# Designing a nanobody against a trypanosomatid calpain-like peptidase

The target is a putative calpain-like cysteine peptidase from Trypanosomatidae.

Target sequence: MSDITYENGSPTYTGNTVLKCFRENGNGLLFRIVNDEEKKWAFYNDTKGYNMVVKVAFGKDSTVQPLGNTKMEKDTATGEFKCELEIAPLATEMFIEGVPNGYKINFEANPIPQS

Starting nanobody, numbered sequentially along the chain: EVQLVESGGGLVQPGGSLTLSCAASGFAVSDYDNAWYRQAPGKKRELVAGIDRGGRLEYMDSVKGRFTISRDNAKNSVYLQMNSLRAEDTAVYYCAAELLAPLRETQYWGQGTLVTVSS

Predicted structure:
Amino acid sequence: MSDITYENGSPTYTGNTVLKCFRENGNGLLFRIVNDEEKKWAFYNDTKGYNMVVKVAFGKDSTVQPLGNTKMEKDTATGEFKCELEIAPLATEMFIEGVPNGYKINFEANPIPQS
Amino acid sequence: EVQLVESGGGLVQPGGSLTLSCAASGFAVSDYDNAWYRQAPGKKRELVAGIDRGGRLEYMDSVKGRFTISRDNAKNSVYLQMNSLRAEDTAVYYCAAELLAPLRETQYWGQGTLVTVSS
Repeated sequence: MSDITYENGSPTYTGNTVLKCFRENGNGLLFRIVNDEEKKWAFYNDTKGYNMVVKVAFGKDSTVQPLGNTKMEKDTATGEFKCELEIAPLATEMFIEGVPNGYKINFEANPIPQS
Repeated sequence: EVQLVESGGGLVQPGGSLTLSCAASGFAVSDYDNAWYRQAPGKKRELVAGIDRGGRLEYMDSVKGRFTISRDNAKNSVYLQMNSLRAEDTAVYYCAAELLAPLRETQYWGQGTLVTVSS
């Protein structure tokens, strides 16, 4: 939360709030960057060895649009906006723009395959 | 269909009290670590109070002795009792439910409820 320390790189996007995505792993590994003025979220992957997957289901009253490489689908049964993004090691990816109205968010850190 | 919904916010005078409620549907609050966060305009979001799955409590220093978090499993709800309110408590308050696992995390967040402490 207040003690954000990057170990491997730095994000290329700036926001007024930075949240650790894996609160009990290392330094947080993946970081959600929220800019309230621009109404944007981004994610920064501060690892060299994990591909990060972010999935968010935004509530039906949300006004959100995908940014960058974010995939978004509206669930017609629930009205939810389901977004998904993968963030490669040391990458900063823009996620969404707009106003969330409740959401469920899942983070997964997948080791990079070795050959 | 899975929701956390906050309620109970409003305008209150300094020294006053409010009770915030957080009703969950689609999952049991007892299976998650529950927390209240707040965010004032232009400020960082901060943890206000937490209650983990085992019932252990955590409070930020500035609210200790004034705020109480509780969980009612029968009503599937989490509460924040706020007493002796001050102007610096003005913020949008968010309820969260969190399941922390190695390299795999799930979080639910509500839409927030505004508390304004003003004379």

All structures and binding outcomes here are computed predictions, not measurements.

## The CDR3 loop and the target strand beside it

The binder's Glu98 forms a salt bridge with target Arg23. Would the E98Q variant outcompete the starting design, our incumbent, for the target? Plausibly not; the two look evenly matched in the prediction, so the incumbent stays. Gln98 still reaches Arg23, now through a hydrogen bond, which suggests that a neutral polar partner can stand in for the charged one.

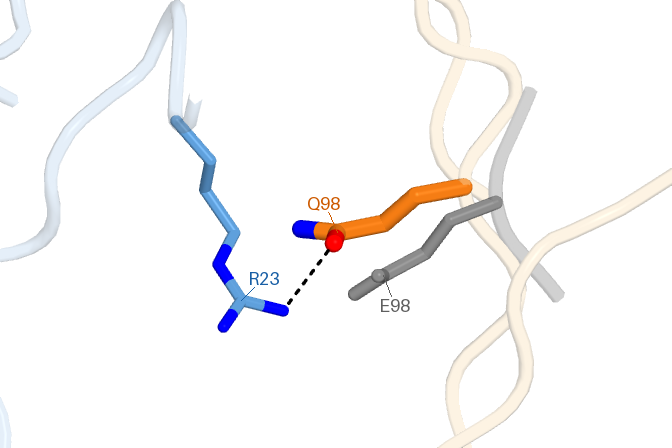
Close-up of E98Q with target Arg23, showing the old side chain in gray, the new one in orange and the target in blue. In every panel, a dashed line is a polar contact in that particular model; the description keeps to bonds found in a majority of the models.

Binder Leu103 rests against target Tyr50 and Ala109 and makes backbone hydrogen bonds to Asn25 and Ala109. Binder Thr106 touches target Lys104 and Asn106, hydrogen bonding to the latter. Is the effect of L103K+T106G on affinity positive, negative, or null? Strongly negative, by prediction. The variant finds no reliable placement on the target. A charge in a hydrophobic site and a flexible glycine within a strand could each be costly, but their effects cannot be separated here.

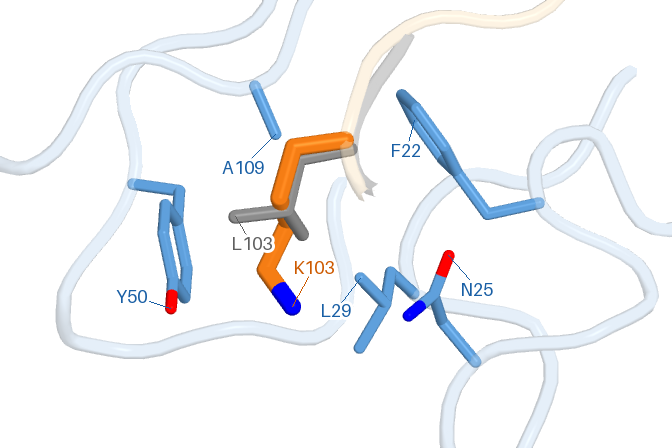
Close-up of L103K with target Phe22, Asn25, Leu29, Tyr50 and Ala109.

Binder Tyr108 lies along target Lys104 and hydrogen bonds to it. Does Y108G damage the interface? Yes, predicted binding suffers badly. Gly108 only grazes target Tyr103 and Lys104, and new contacts from binder Val2 to target Glu80 and Lys104 do not compensate. The position probably needs a side chain to cover the lysine's hydrocarbon stem, and glycine may also loosen the backbone.

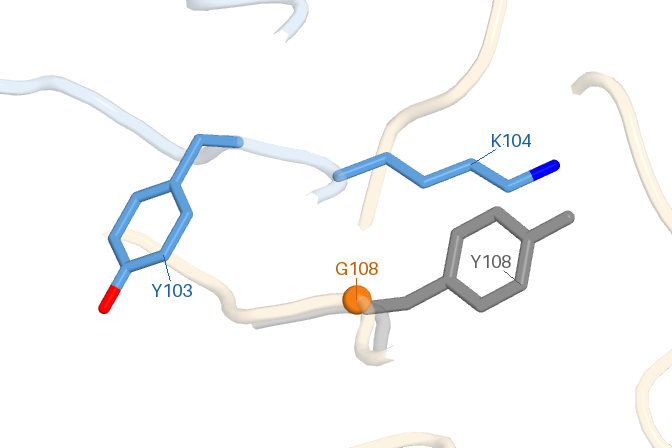
Close-up of Y108G with target Tyr103 and Lys104.

Binder Glu105 leans on target Phe107 and pairs with its backbone, while Thr106 meets target Lys104 and Asn106. Would E105M+T106K outcompete the incumbent? No, it is predicted to lose. Met105 adds contact with target Cys21 and Phe22, but Lys106 merely touches target Asn106, without threonine's hydrogen bond or its contact with Lys104. Those losses, or a positive charge near the target's lysine, may outweigh the gain, though methionine could share the blame.

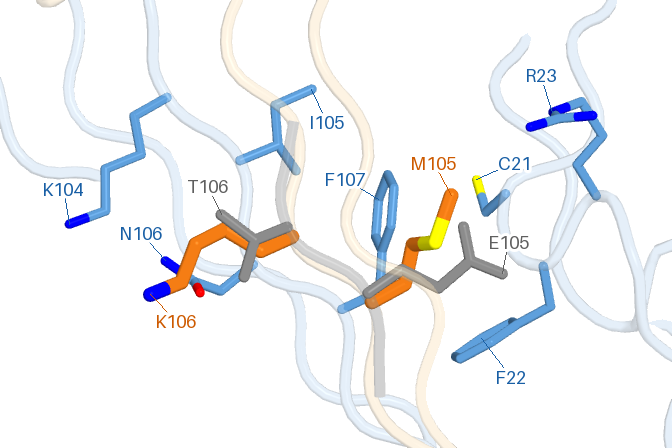
Close-up of E105M+T106K with target Cys21, Phe22, Lys104, Asn106 and Phe107.

Binder Glu105 and Gln107 sit against target Phe107 and Ile105, respectively, bonding backbone to backbone as neighboring strands do in a sheet. Is the effect of E105K+Q107W on affinity positive, negative, or null? The computed effect is sharply negative. No dependable bound arrangement emerges, so there are no new contacts to read. Lysine may be repelled by nearby target Arg23, or tryptophan may be too large to let the strands meet.

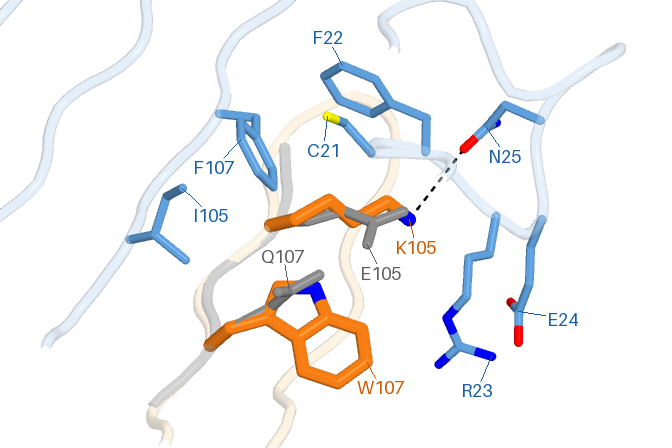
Close-up of E105K+Q107W with target Phe22, Arg23, Ile105 and Phe107.

Binder Arg104 forms a salt bridge with target Glu108, and binder Tyr108 covers target Lys104. Does R104E+Y108R harm the interface? Yes, binding is expected to suffer greatly. The complex can no longer be modelled with confidence. Each replacement would face a target residue of its own charge, so repulsion is a reasonable explanation, although neither is tested alone.

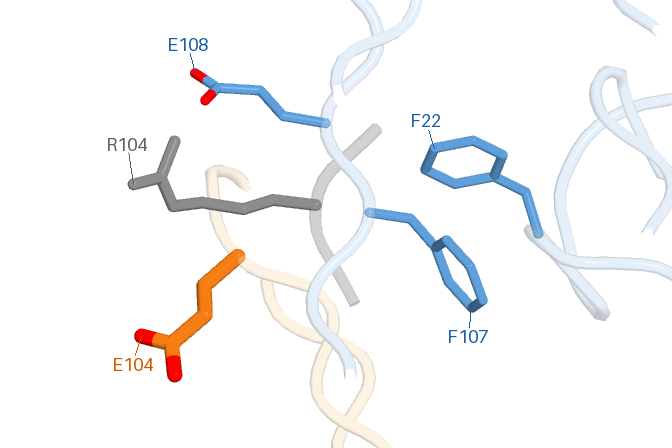
Close-up of R104E, with the variant laid onto the earlier design's pose, beside target Phe22, Phe107 and Glu108.

Binder Leu103 nestles against target Tyr50 and Ala109, and binder Glu105 against target Phe107. Would L103Y+E105F beat the incumbent to the target? No, the prediction has it losing by a wide margin. Both residues keep their strand pairing. Tyr103 reaches target Leu29 but loses the backbone bond to Asn25, and Phe105 reaches target Phe22. The contacts alone hardly explain so large a drop; perhaps one or both rings fit only with strain.

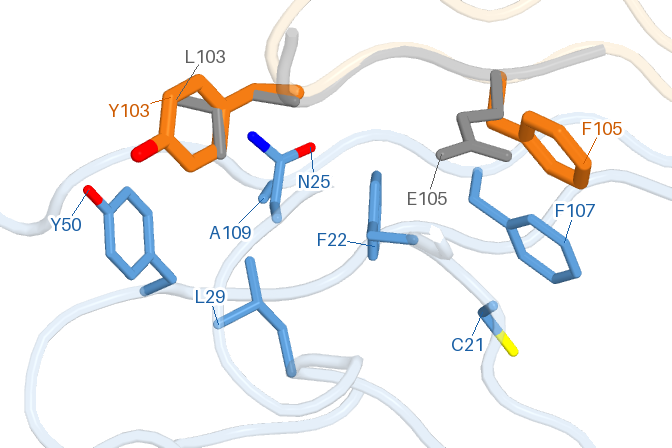
Close-up of L103Y+E105F with target Phe22, Asn25, Leu29, Tyr50, Phe107 and Ala109.

## Around the target's Arg23 loop

Binder Gln107 touches target Ile105 and pairs with its backbone. Does Q107E raise affinity, lower it, or leave it alone? Predicted affinity is about the same, and the incumbent stays. Glu107 keeps those contacts and adds a salt bridge to target Arg23. That arginine already has a partner in binder Glu98, so another may barely repay the cost of stripping water from the new charge.

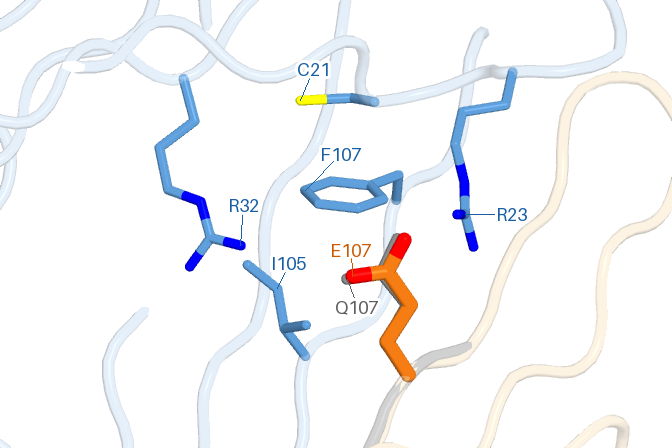
Close-up of Q107E with target Cys21, Arg23, Arg32, Ile105 and Phe107.

Binder Leu100 lies against target Arg23 and Glu24, and binder Thr106 against target Lys104 and Asn106. Does L100M+T106S damage the interface? No, binding is expected to hold, though without a gain that would displace the incumbent. Met100 touches the same residues as leucine. Ser106 gives up threonine's close packing but keeps the hydrogen bond to target Asn106, hinting that a small hydroxyl side chain is what matters there.

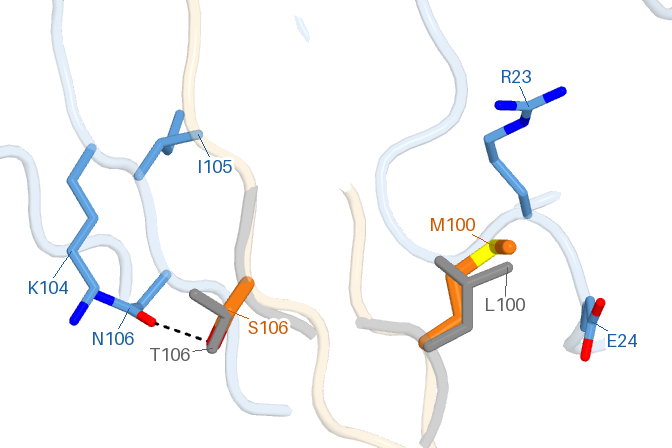
Close-up of L100M+T106S with target Arg23, Glu24, Lys104, Ile105 and Asn106.

Binder Glu105 sits against target Phe107. Would E105W, on its own, outcompete the incumbent? No, it is predicted to fall far behind. Trp105 retains the backbone bond to Phe107, but its side chain leaves that ring for target Phe22, Arg23 and Glu24. The indole is probably too big for the space beside Phe107, a reading consistent with the poor showing of the pairs containing methionine, lysine or phenylalanine here.

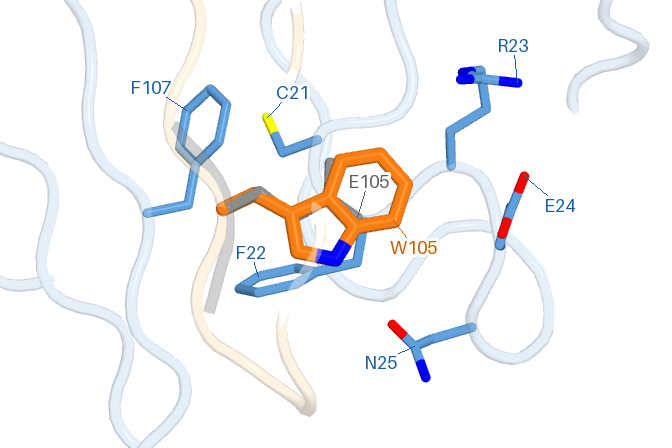
Close-up of E105W with target Phe22, Arg23, Glu24 and Phe107.

Binder Leu100 contacts target Arg23 and Glu24, while binder Tyr108 both touches and hydrogen bonds to target Lys104. Is the effect of L100P+Y108L on affinity positive, negative, or null? Positive, by prediction, and this variant becomes the incumbent.

Pro100 keeps leucine's partners, and Leu108 still covers target Lys104 without the hydrogen bond. Elsewhere, binder Asp33 gains a salt bridge to target Arg23, and binder Lys43 and Arg45 gain backbone hydrogen bonds to target Asn16 and Thr17. Proline may stiffen the loop in a useful shape, and leucine may supply the nonpolar cover that glycine lacked. Neither replacement can be credited alone.

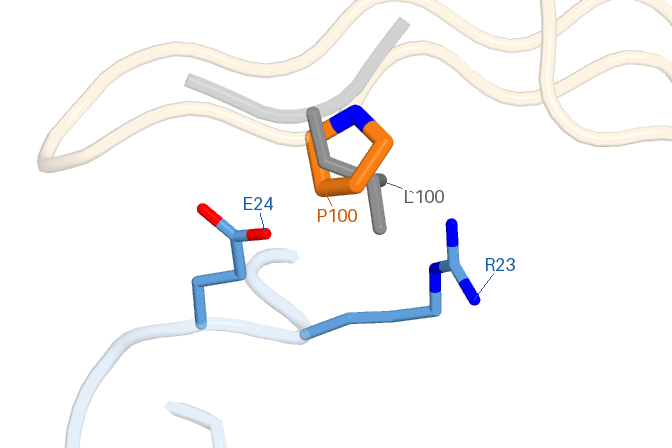
Close-up of L100P with target Arg23 and Glu24.

## The two faces of the paired strands

In the new incumbent, Thr106 touches target Lys104 and hydrogen bonds to target Asn106. Does T106N hurt the interface? Yes, modelled binding suffers. The new asparagine keeps the hydrogen bond but loses the Lys104 contact, and binder Pro100 parts from target Arg23. Since serine was tolerated without that Lys104 contact, the likelier cause is asparagine's different shape or its weaker preference for strands.

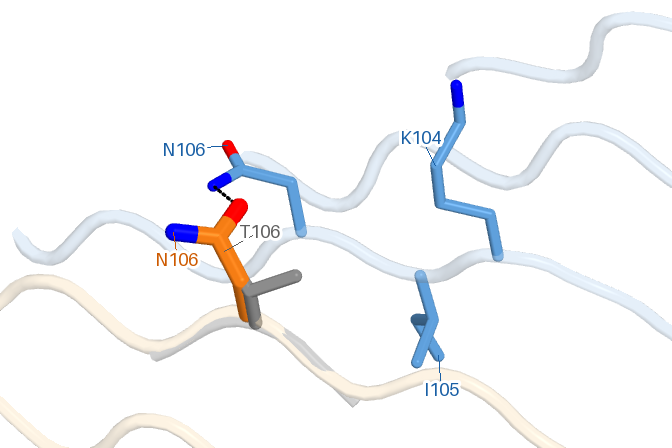
Close-up of T106N with target Lys104, Ile105 and Asn106.

Binder Glu105 now touches target Phe22 and Phe107, pairs with the Phe107 backbone and hydrogen bonds to the backbone of target Arg23. Would E105V outcompete the incumbent? Yes, it is predicted to, and it takes over as incumbent. Val105 gives up the bond to Arg23 but keeps the strand pairing and contact with both rings. Valine is compact, nonpolar and branched at its beta carbon, which probably suits both the extended backbone and this aromatic patch.

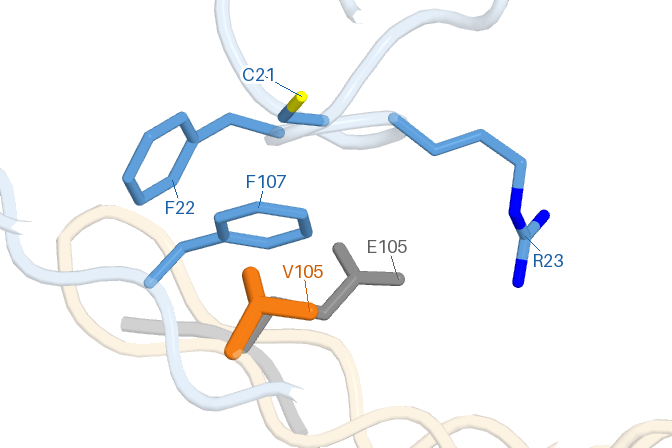
Close-up of E105V with target Cys21, Phe22, Arg23 and Phe107.

Binder Thr106 still meets target Lys104 and Asn106, while binder Gln107 pairs with target Ile105 and leans on Phe107. Is the effect of T106D+Q107V on affinity positive, negative, or null? Heavily negative, as computed. Asp106 holds the hydrogen bond to target Asn106 but loses touch with Lys104, forming no salt bridge. Val107 keeps the backbone pairing while its side chain shifts from target Phe107 to Ile105. Aspartate, like asparagine, may suit the strand poorly, but valine could also contribute.

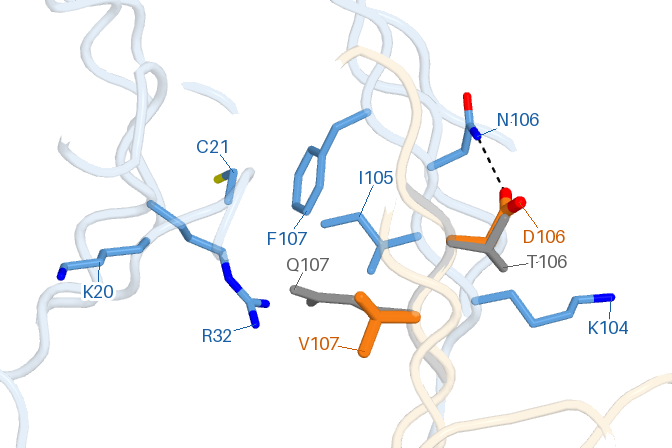
Close-up of T106D+Q107V with target Lys104, Ile105, Asn106 and Phe107.

Binder Gly54, in CDR2, makes no lasting contact with the target, whereas Val105 sits against target Phe22 and Phe107. Does G54S+V105T damage the interface? No, predicted binding holds about level, and the incumbent stays. Ser54 likewise finds no regular partner. Thr105 keeps its hold on target Phe107, including the backbone bond, but loses Phe22. Threonine has nearly valine's shape, suggesting that compact branching matters more here than a wholly nonpolar surface.

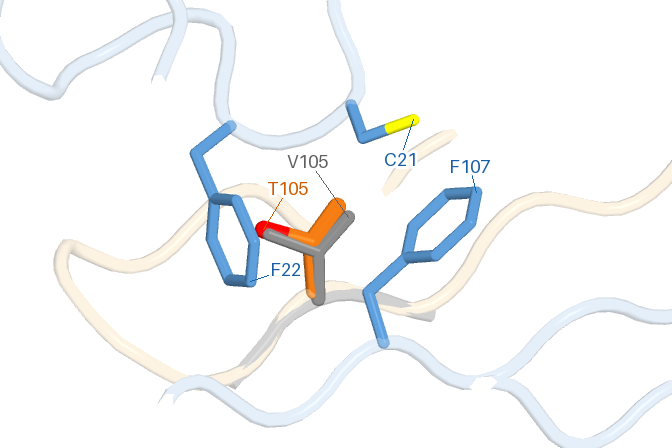
Close-up of V105T with target Cys21, Phe22 and Phe107.

Binder Glu98 forms a salt bridge with target Arg23. Binder Arg104 lies against target Glu108, pairs with its charge and hydrogen bonds to target Asn110. Would E98W+R104W outcompete the incumbent? No, it is expected to lose badly. The tryptophans still touch target Arg23 and Glu108, respectively, but the salt bridges and hydrogen bond vanish. Aromatic bulk seems a poor substitute for polar pairing, although the loss cannot be assigned to either position.

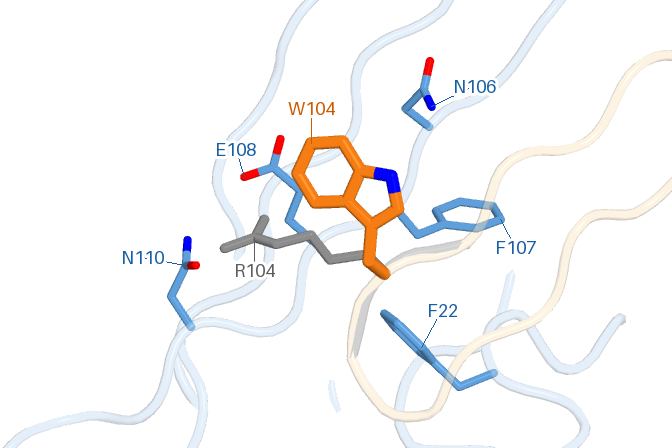
Close-up of R104W with target Asn106, Phe107, Glu108 and Asn110.

## The whole interface

The best design overall carries L100P+E105V+Y108L and is predicted to bind far better than the start, with a confidently modelled interface.

Final sequence: EVQLVESGGGLVQPGGSLTLSCAASGFAVSDYDNAWYRQAPGKKRELVAGIDRGGRLEYMDSVKGRFTISRDNAKNSVYLQMNSLRAEDTAVYYCAAELPAPLRVTQLWGQGTLVTVSS

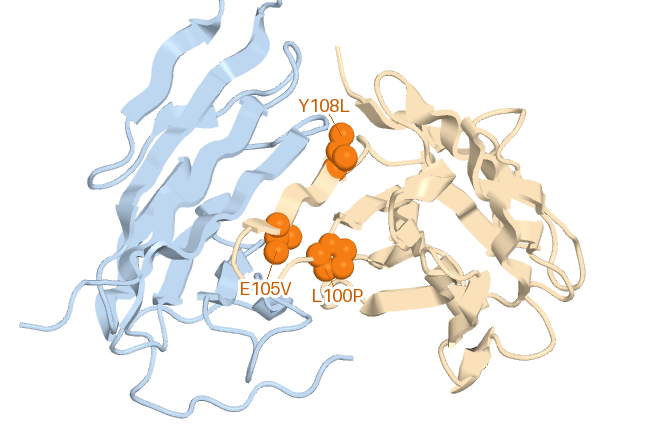
The whole final complex, with the target in pale blue, the binder in pale orange and the side chains that differ from the start as orange spheres.

The predictions favor a binder that lays CDR3 alongside a target strand. Binder residues 103, 105, 107 and 109 pair their backbones with target Ala109, Phe107, Ile105 and Tyr103, respectively. Beside this pairing, binder Asp33 and Glu98 meet target Arg23, and binder Arg53 meets target Glu24.

The clearest preference is at binder position 105, for a compact, beta-branched valine or threonine. Position 106 favors threonine and appears to tolerate serine. Position 108 needs a side chain that covers target Lys104, and leucine does well there in combination with Pro100. Positions 98 and 107 accept either glutamate or glutamine. Binder Leu103 and Arg104 are worth keeping for their hydrophobic and charged partners, though they were replaced only in pairs.

The predictions argue against tryptophan at binder position 105, asparagine at 106 and glycine at 108. Paired replacements also warn against other bulky residues along the strand, like charges facing target Lys104 or Glu108, and trading salt bridges for aromatic rings. Side chains that fit the strand pairing appear to serve this target better than those that simply reach more residues.